Redesigning a nanobody against a Virgibacillus glutaredoxin domain

The target is a glutaredoxin domain-containing protein from Virgibacillus sp. SK37: MLIYISEDNKDCKKLMKQMDEWKVPYEVRNVTENSKYKNELQEKGVYGTPATYIGKEPNAILGFQKEKIRSSLGLADTNLNHSKTYSSQ

The starting nanobody, numbered sequentially along its chain, is: QVQLQESGGGLVQAGGSLRLSCAASERLSRSSTVGWFRQAPGREREFLAQIKLIGDLIYYAESVKDRTTISRDNAKNTVYLEMNNLNADDTGIYFCAAARSGSSLEEEYYDYWGQGTQVTVSS

The two are predicted to dock like this:
């Protein structure tokens, strides 16, 4: 999970706090500290933060969309998949 | 490259407090996370607290959050852990660790580790 963030953005802070509460590991790219990361977003047509990339999905989740992020991470599916798969045979 | 040095350990009375310091050898990136862990004898290392340098976002382990404070002094490249109401179960080696651009409560996501400082709680 990769998150592009800016330092003075309230939604970036909320998103990072929520990932910590869910115990989801993530990497950040701080567009405020490094213009290379801002350029990376703009090349993808993204002009705002937070911007979240999950797995191989080419499109970012823009802003703090808590439920969309939860679904894309597959938190419930991941936890159920290996412990309950006997019913899906 | 980044080196972390813990200090402030030693013998502490039950019911007392500790204040540990984690000094970084150089200024950490603002994307960094600093965490504190501890390891009691014969037990796995456990997470205590973390602070993200962006926005000073803090997260505490549930078991210690009511008596623990993490803080930082940016000018000194130092992060502090304070813990009150110590008891014998708090005896162990306390480690600080840093993640340069990632974040997680799990130790495998921290890139740099200090040597640890011993805290011993006497009754």
């Amino acid at each position: 999970m990769l998150i592009y963030i800016s330092e003075d953005n309230k939604d970036c802070k909320k998103l990072m706090k929520q990932m910590d509460e869910w115990k989801v590991p993530y990497e950040v790219r701080n567009v405020t500290e490094n213009s290379k990361y801002k350029n990376e977003l703009q090349e993808k047509g993204v002009y705002g933060t937070p911007a979240t990339y999950i797995g191989k999905e080419p499109n970012a989740i823009l802003g703090f969309q808590k439920e969309k992020i939860r679904s894309s991470l597959g938190l419930a599916d991941t936890n159920l998949n290996h412990s309950k798969t006997y019913s899906s045979q | 490259q980044v080196q972390l040095q813990e200090s402030g350990g030693g013998l502490v009375q039950a019911g007392g407090s500790l204040r540990l310091s984690c000094a970084a050898s150089e200024r950490l990136s603002r994307s960094s996370t600093v965490g504190w862990f501890r390891q009691a004898p014969g037990r796995e290392r456990e997470f205590l607290a973390q602070i993200k340098l962006i926005g000073d976002l803090i997260y505490y382990a549930e078991s210690v959050k009511d008596r623990t404070t993490i803080s930082r002094d940016n000018a000194k490249n130092t992060v502090y852990l304070e813990m009150n109401n110590l008891n014998a179960d708090d005896t162990g080696i306390y480690f600080c660790a840093a993640a340069r651009s990632g974040s997680s409560l799990e130790e495998e996501y921290y890139d740099y580790w200090g040597q640890g400082t011993q805290v011993t709680v006497s009754s």

Every structure and outcome here is a computational prediction about the interface, not a measurement.

1. How does S29A+K52R fare? The binder's Ser29, in CDR1, grazes target Glu33, while Lys52, in CDR2, forms a salt bridge with target Asp20 and hydrogen-bonds to and packs against Tyr26. The candidate ranks lower than the starting design, which remains the incumbent. Its position on the target is uncertain. Arginine keeps the charge and may be too bulky, but either replacement could be responsible.

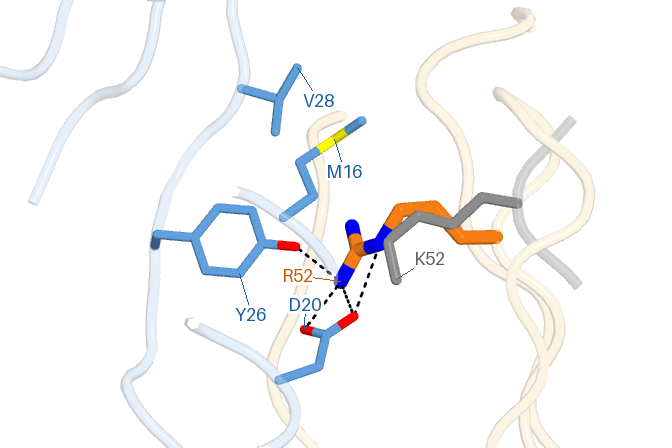
K52R beside target Met16, Asp20, Tyr26 and Val28, with the old side chain gray, the new one orange and target residues blue. Throughout, dashed lines are the polar contacts of just the one model drawn; a bond that most other predictions lack is treated as absent in the text.

2. What does reversing a charge with E106R do? Glu106, in CDR3, has no lasting contact with the target. The ranking is about the same, and the incumbent stays. Arginine finds no partner either, which probably explains the indifference, although binder Ile54 picks up target Glu7 and Met16.

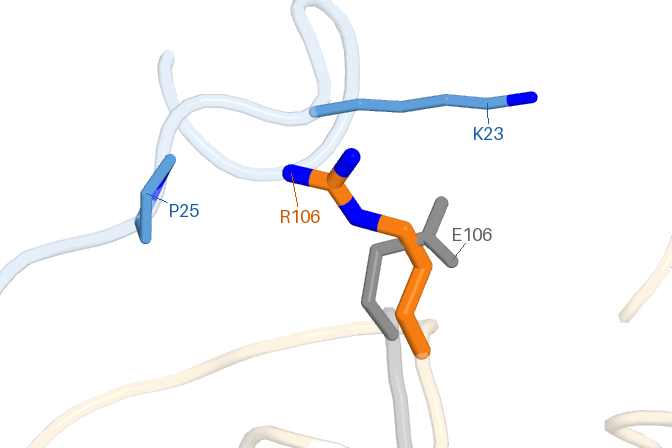
E106R with target Lys23 and Pro25.

3. Does removing a hydroxyl with Y109F matter? CDR3's Tyr109 rests against target Pro25. This candidate finishes level with the incumbent and is not kept. Phenylalanine makes the same contact, so the hydroxyl appears dispensable.

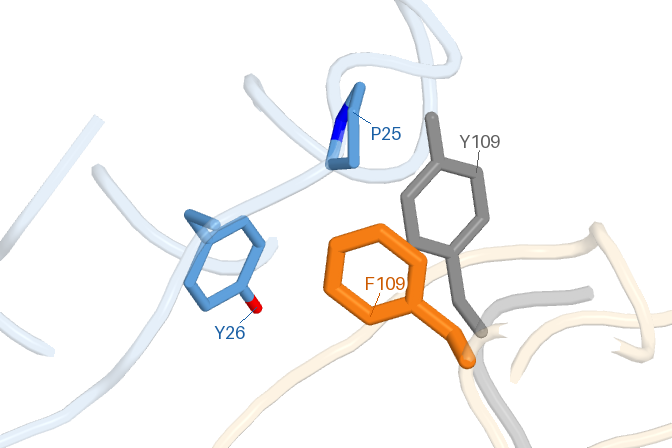
Y109F with target Pro25 and Tyr26.

4. What about L57V? Leu57, in CDR2, lies against Lys13 and Met16 on a target helix. The ranking hardly moves, so leucine stays. Valine keeps both contacts and adds target Lys17, suggesting that either aliphatic side chain can cover this surface.

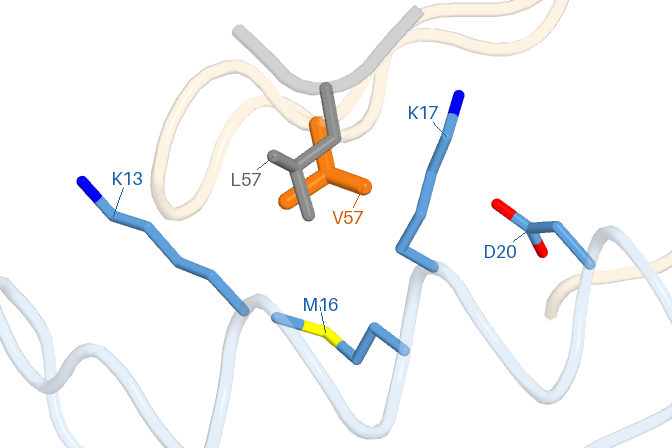
L57V with target Lys13, Met16, Lys17 and Asp20.

5. How is S31N received? CDR1's Ser31 sits at the fringe of target Val28, Asn30 and Glu33. The candidate ranks lower and is dropped. No reliable binding arrangement emerges, and serine's faint contacts do not explain why.

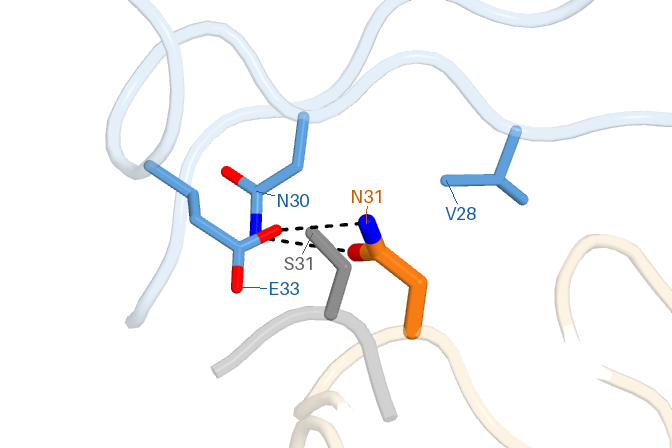
S31N with target Val28, Asn30 and Glu33.

6. What happens with S101G+L105T in CDR3? Ser101 makes a backbone-to-backbone hydrogen bond with target Val28, and Leu105 leans on target Lys23. The pair ranks lower, leaving the incumbent in place, and the complex cannot be modelled with confidence. Glycine might loosen the loop and threonine offers less nonpolar surface, but their effects cannot be separated.

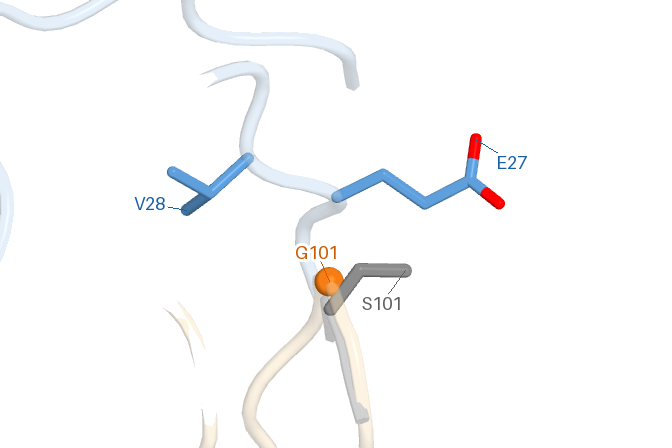
S101G with target Glu27 and Val28.

7. What does S103L do? CDR3's Ser103 hydrogen-bonds to target Asp20, and both packs against target Tyr26 and pairs with its backbone. This candidate ranks far lower and is discarded. The prediction settles on no dependable placement. Leucine cannot make serine's side-chain hydrogen bond and may be too long for a spot so close to the target's backbone.

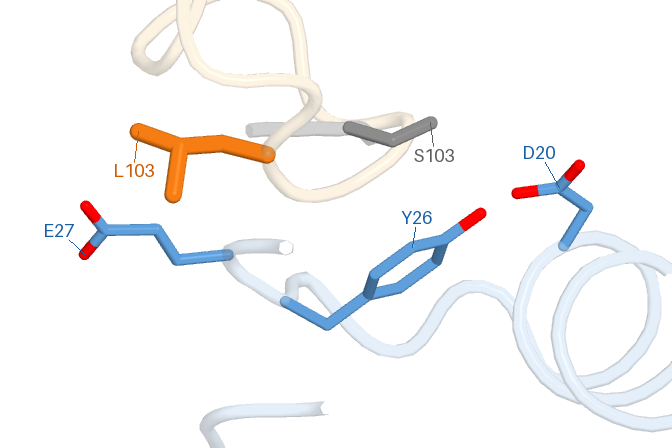
S103L laid onto the earlier design's pose, with target Asp20, Tyr26 and Glu27.

8. And G102R, one position back in CDR3? Gly102 only brushes target Tyr26 and Glu27. The candidate ranks higher and becomes the incumbent. Arginine packs against Glu27, and binder Ser101 gains a hydrogen bond to the same residue. A long, positive side chain plausibly suits this acidic spot, though no salt bridge is seen.

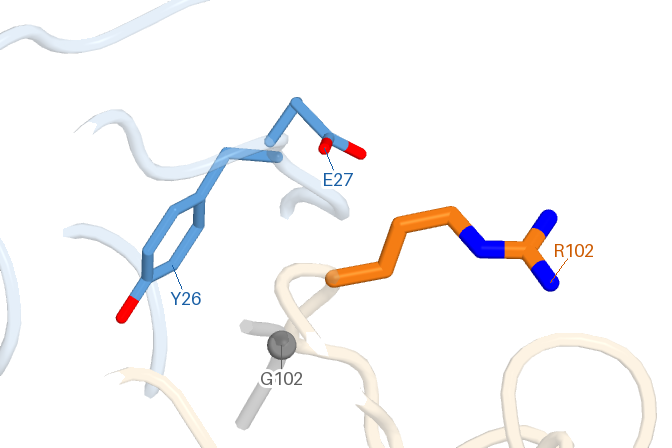
G102R with target Tyr26 and Glu27.

9. How does S103L+L105D do alongside Arg102? Binder Ser103 hydrogen-bonds to target Asp20 and Tyr26, and Leu105 touches target Lys23 and Tyr86. The result ranks far lower, with no trustworthy pose, and the incumbent stands. Leucine at 103 caused a similar drop alone, so the aspartate's share is unclear.

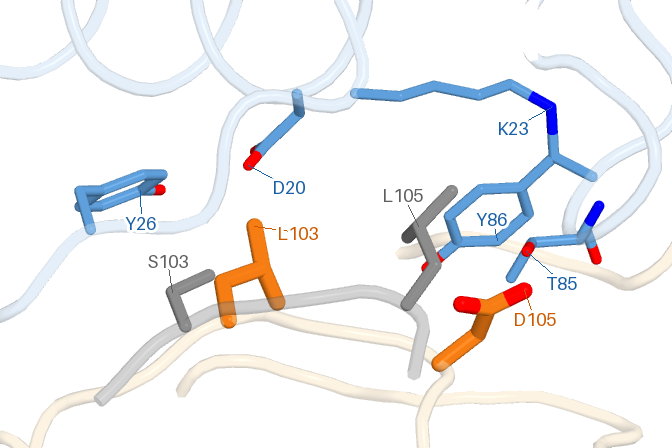
S103L+L105D with target Asp20, Lys23, Tyr26, Thr85 and Tyr86.

10. What comes of G55F in CDR2? Gly55 makes only glancing contact with target Lys13. Phenylalanine ranks higher and joins Arg102 in the new incumbent. Its ring packs against target Glu7, Cys12, Lys13 and Met16. It likely helps by covering the sulfur-containing side chains and the carbon stems of the charged ones, a surface glycine left open.

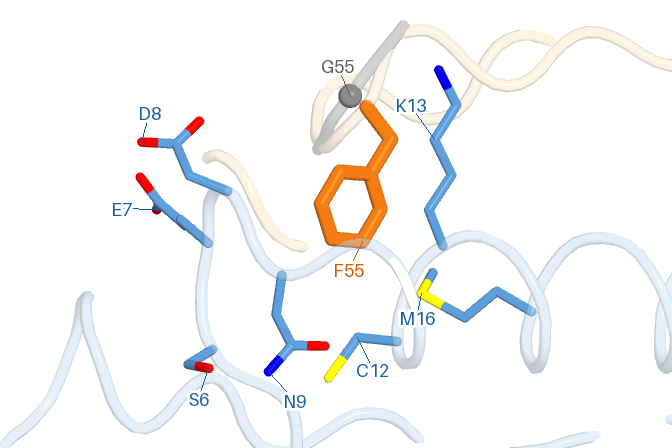
G55F with target Glu7, Cys12, Lys13 and Met16.

11. What is the effect of K52L+L105V? Binder Lys52 has its salt bridge to target Asp20 and lies against Tyr26, while Leu105 touches target Lys23. The candidate ranks about even and is not adopted. Leu52 packs on target Met16 instead, Val105 loses steady contact, and binder Ser29, Ile54 and Ser101 each shed an interaction. New nonpolar packing may offset these losses, and the salt bridge seems replaceable.

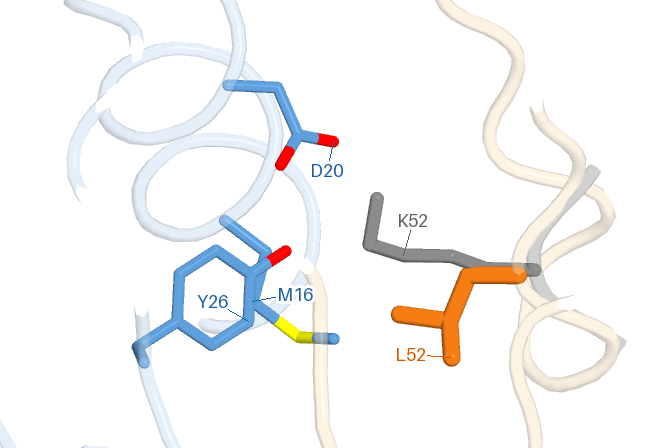
K52L with target Met16, Asp20 and Tyr26.

12. Does S31T make a difference? In the incumbent, binder Ser31 hydrogen-bonds to target Glu33. The ranking is essentially unchanged, and serine stays. Threonine merely skims target Val28 and Asn30, and binder Ser29 and Arg30 also lose their hydrogen bonds to Glu33. Those bonds, perhaps exposed to water, appear to count for little.

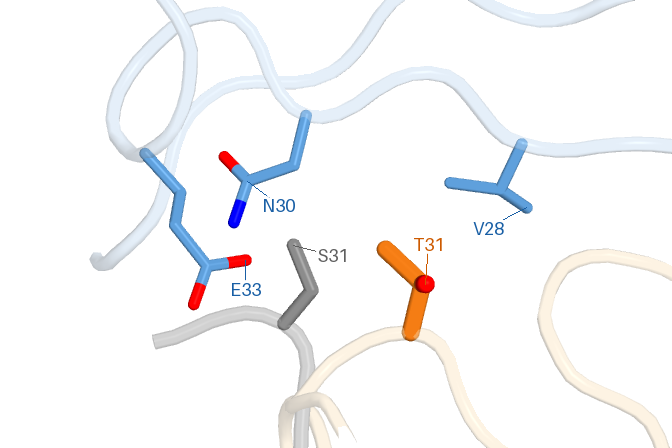
S31T with target Val28, Asn30 and Glu33.

13. What about exchanging a ring for an acid with Y109D? Binder Tyr109 still rests on target Pro25. The two designs rank about equally, so the incumbent continues. Aspartate makes no lasting contact, while binder Ser104 loses Pro25 and Arg102 loses Glu27. Together with Y109F, this suggests that position 109 is peripheral.

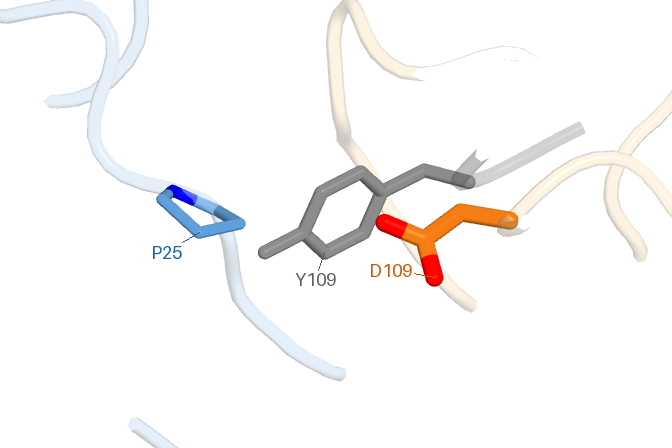
Y109D with target Pro25.

14. How does F55R+S101A compare? Binder Phe55 covers target Glu7, Cys12, Lys13 and Met16, and Ser101 hydrogen-bonds to target Glu27 and the Val28 backbone. The candidate ranks lower and is set aside. Arginine packs on Glu7 and bonds to its backbone, but gives up the other packing and brings positive charge near Lys13. Alanine keeps only the backbone bond. Either replacement could cost more than binder Gln50's regained hydrogen bond to target Asp20 returns.

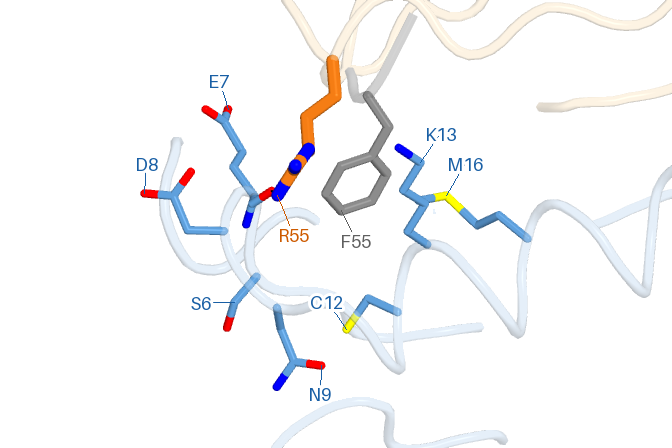
F55R with target Glu7, Cys12, Lys13 and Met16.

15. Where does Y59L+S104T land? CDR2's Tyr59 now scarcely reaches target Asp20 and Lys23, and CDR3's Ser104 packs against target Pro25. It ranks lower, and the incumbent holds. Leucine only grazes Asp20 and threonine only grazes Pro25, while binder Arg102 and Tyr109 lose their packing. CDR3 may have shifted, though neither replacement can be singled out.

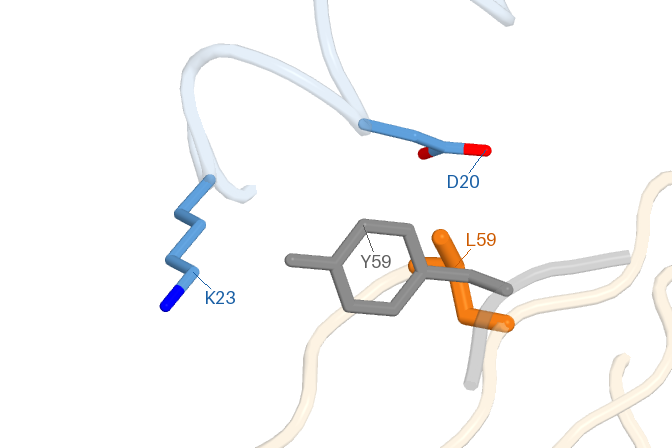
Y59L with target Asp20 and Lys23.

16. What follows from L57H+S103G? Binder Leu57 lies along target Lys13, Met16 and Lys17, and Ser103 engages target Asp20 and Tyr26. This pair ranks lower and is not carried forward. Histidine keeps leucine's contacts, but glycine retains only the backbone bond to Tyr26, and binder Phe55 and Ser101 each lose a contact. Lost packing at 103 or a more polar residue at 57 could be the cause.

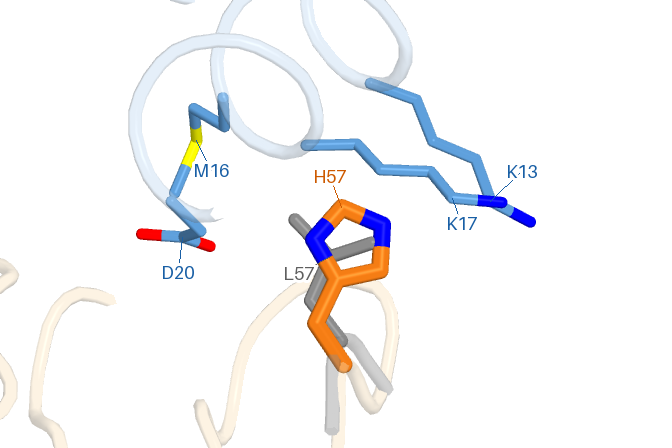
L57H with target Lys13, Met16, Lys17 and Asp20.

17. How does S29A+S103L behave with Phe55 present? Binder Ser29 hydrogen-bonds to target Glu33, and Ser103 to target Asp20 and the Tyr26 backbone. The candidate ranks lower, so the incumbent is unchanged. Leucine keeps the backbone bond and packs against Tyr26 and Val28, but both serines' side-chain bonds vanish, and binder Ser101 and Arg102 let go of target Glu27. Leucine may be displacing its neighbors, though alanine could contribute to the drop.

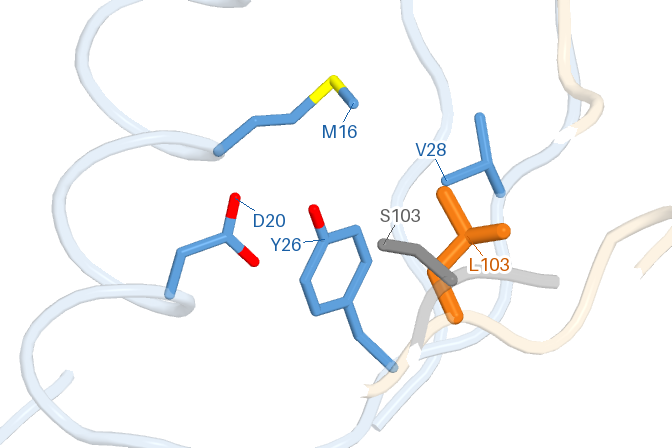
S103L with target Met16, Asp20, Tyr26 and Val28.

18. What does Y59N+S103V bring? Binder Tyr59 hardly touches target Asp20 and Lys23, while Ser103 bonds to Asp20 and holds target Tyr26. The candidate ranks higher and takes over as the incumbent. Valine keeps the backbone bond and packing with Tyr26, and Asn59 now hydrogen-bonds to and packs against Asp20. Asparagine may take over serine's polar role while compact, strand-favoring valine fits better than leucine, but neither is tested alone.

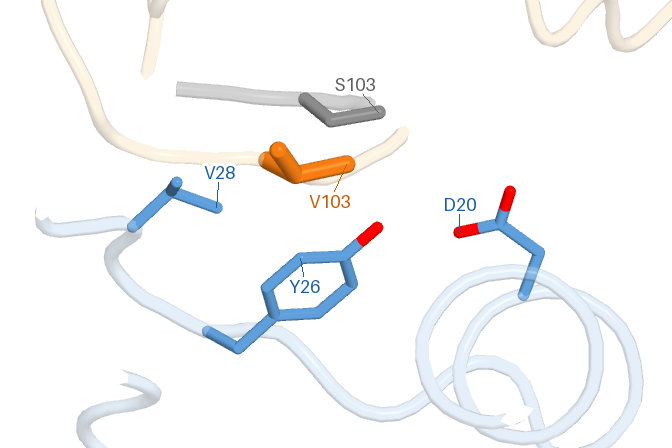
S103V with target Asp20, Tyr26 and Val28.

The best design carries G55F+Y59N+G102R+S103V, ranks far higher than the start and has a confidently predicted interface: QVQLQESGGGLVQAGGSLRLSCAASERLSRSSTVGWFRQAPGREREFLAQIKLIFDLINYAESVKDRTTISRDNAKNTVYLEMNNLNADDTGIYFCAAARSRVSLEEEYYDYWGQGTQVTVSS

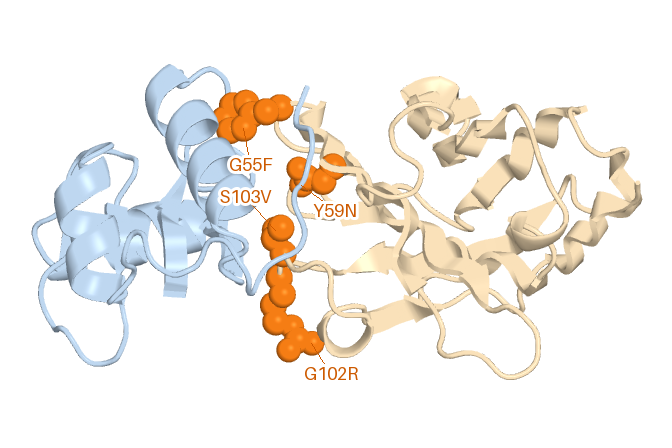
The final complex, with the target pale blue, the binder pale orange and the side chains that differ from the start as orange spheres.

The predictions favor a binder that grips the target's helix with CDR2 and its Tyr26 to Val28 stretch with CDR3. In CDR2, they favor an aromatic ring at 55 over target Cys12, Lys13 and Met16, flanked by aliphatic residues at 54 and 57. Target Asp20 is met by binder Lys52 and Asn59, although the salt bridge appears negotiable. In CDR3, they favor backbone pairing at 101 and 103, with Ser101 and Arg102 against target Glu27 and a compact side chain at 103, valine when accompanied by Asn59. CDR1 adds contacts to target Glu7 and Glu33, while binder positions 106 and 109 tolerate the replacements tried.

The clearest things to avoid are leucine at 103 and asparagine at 31. Arginine at 52 or 55 and glycine at 101 or 103 also look unfavorable, though each appears only in combination with another replacement.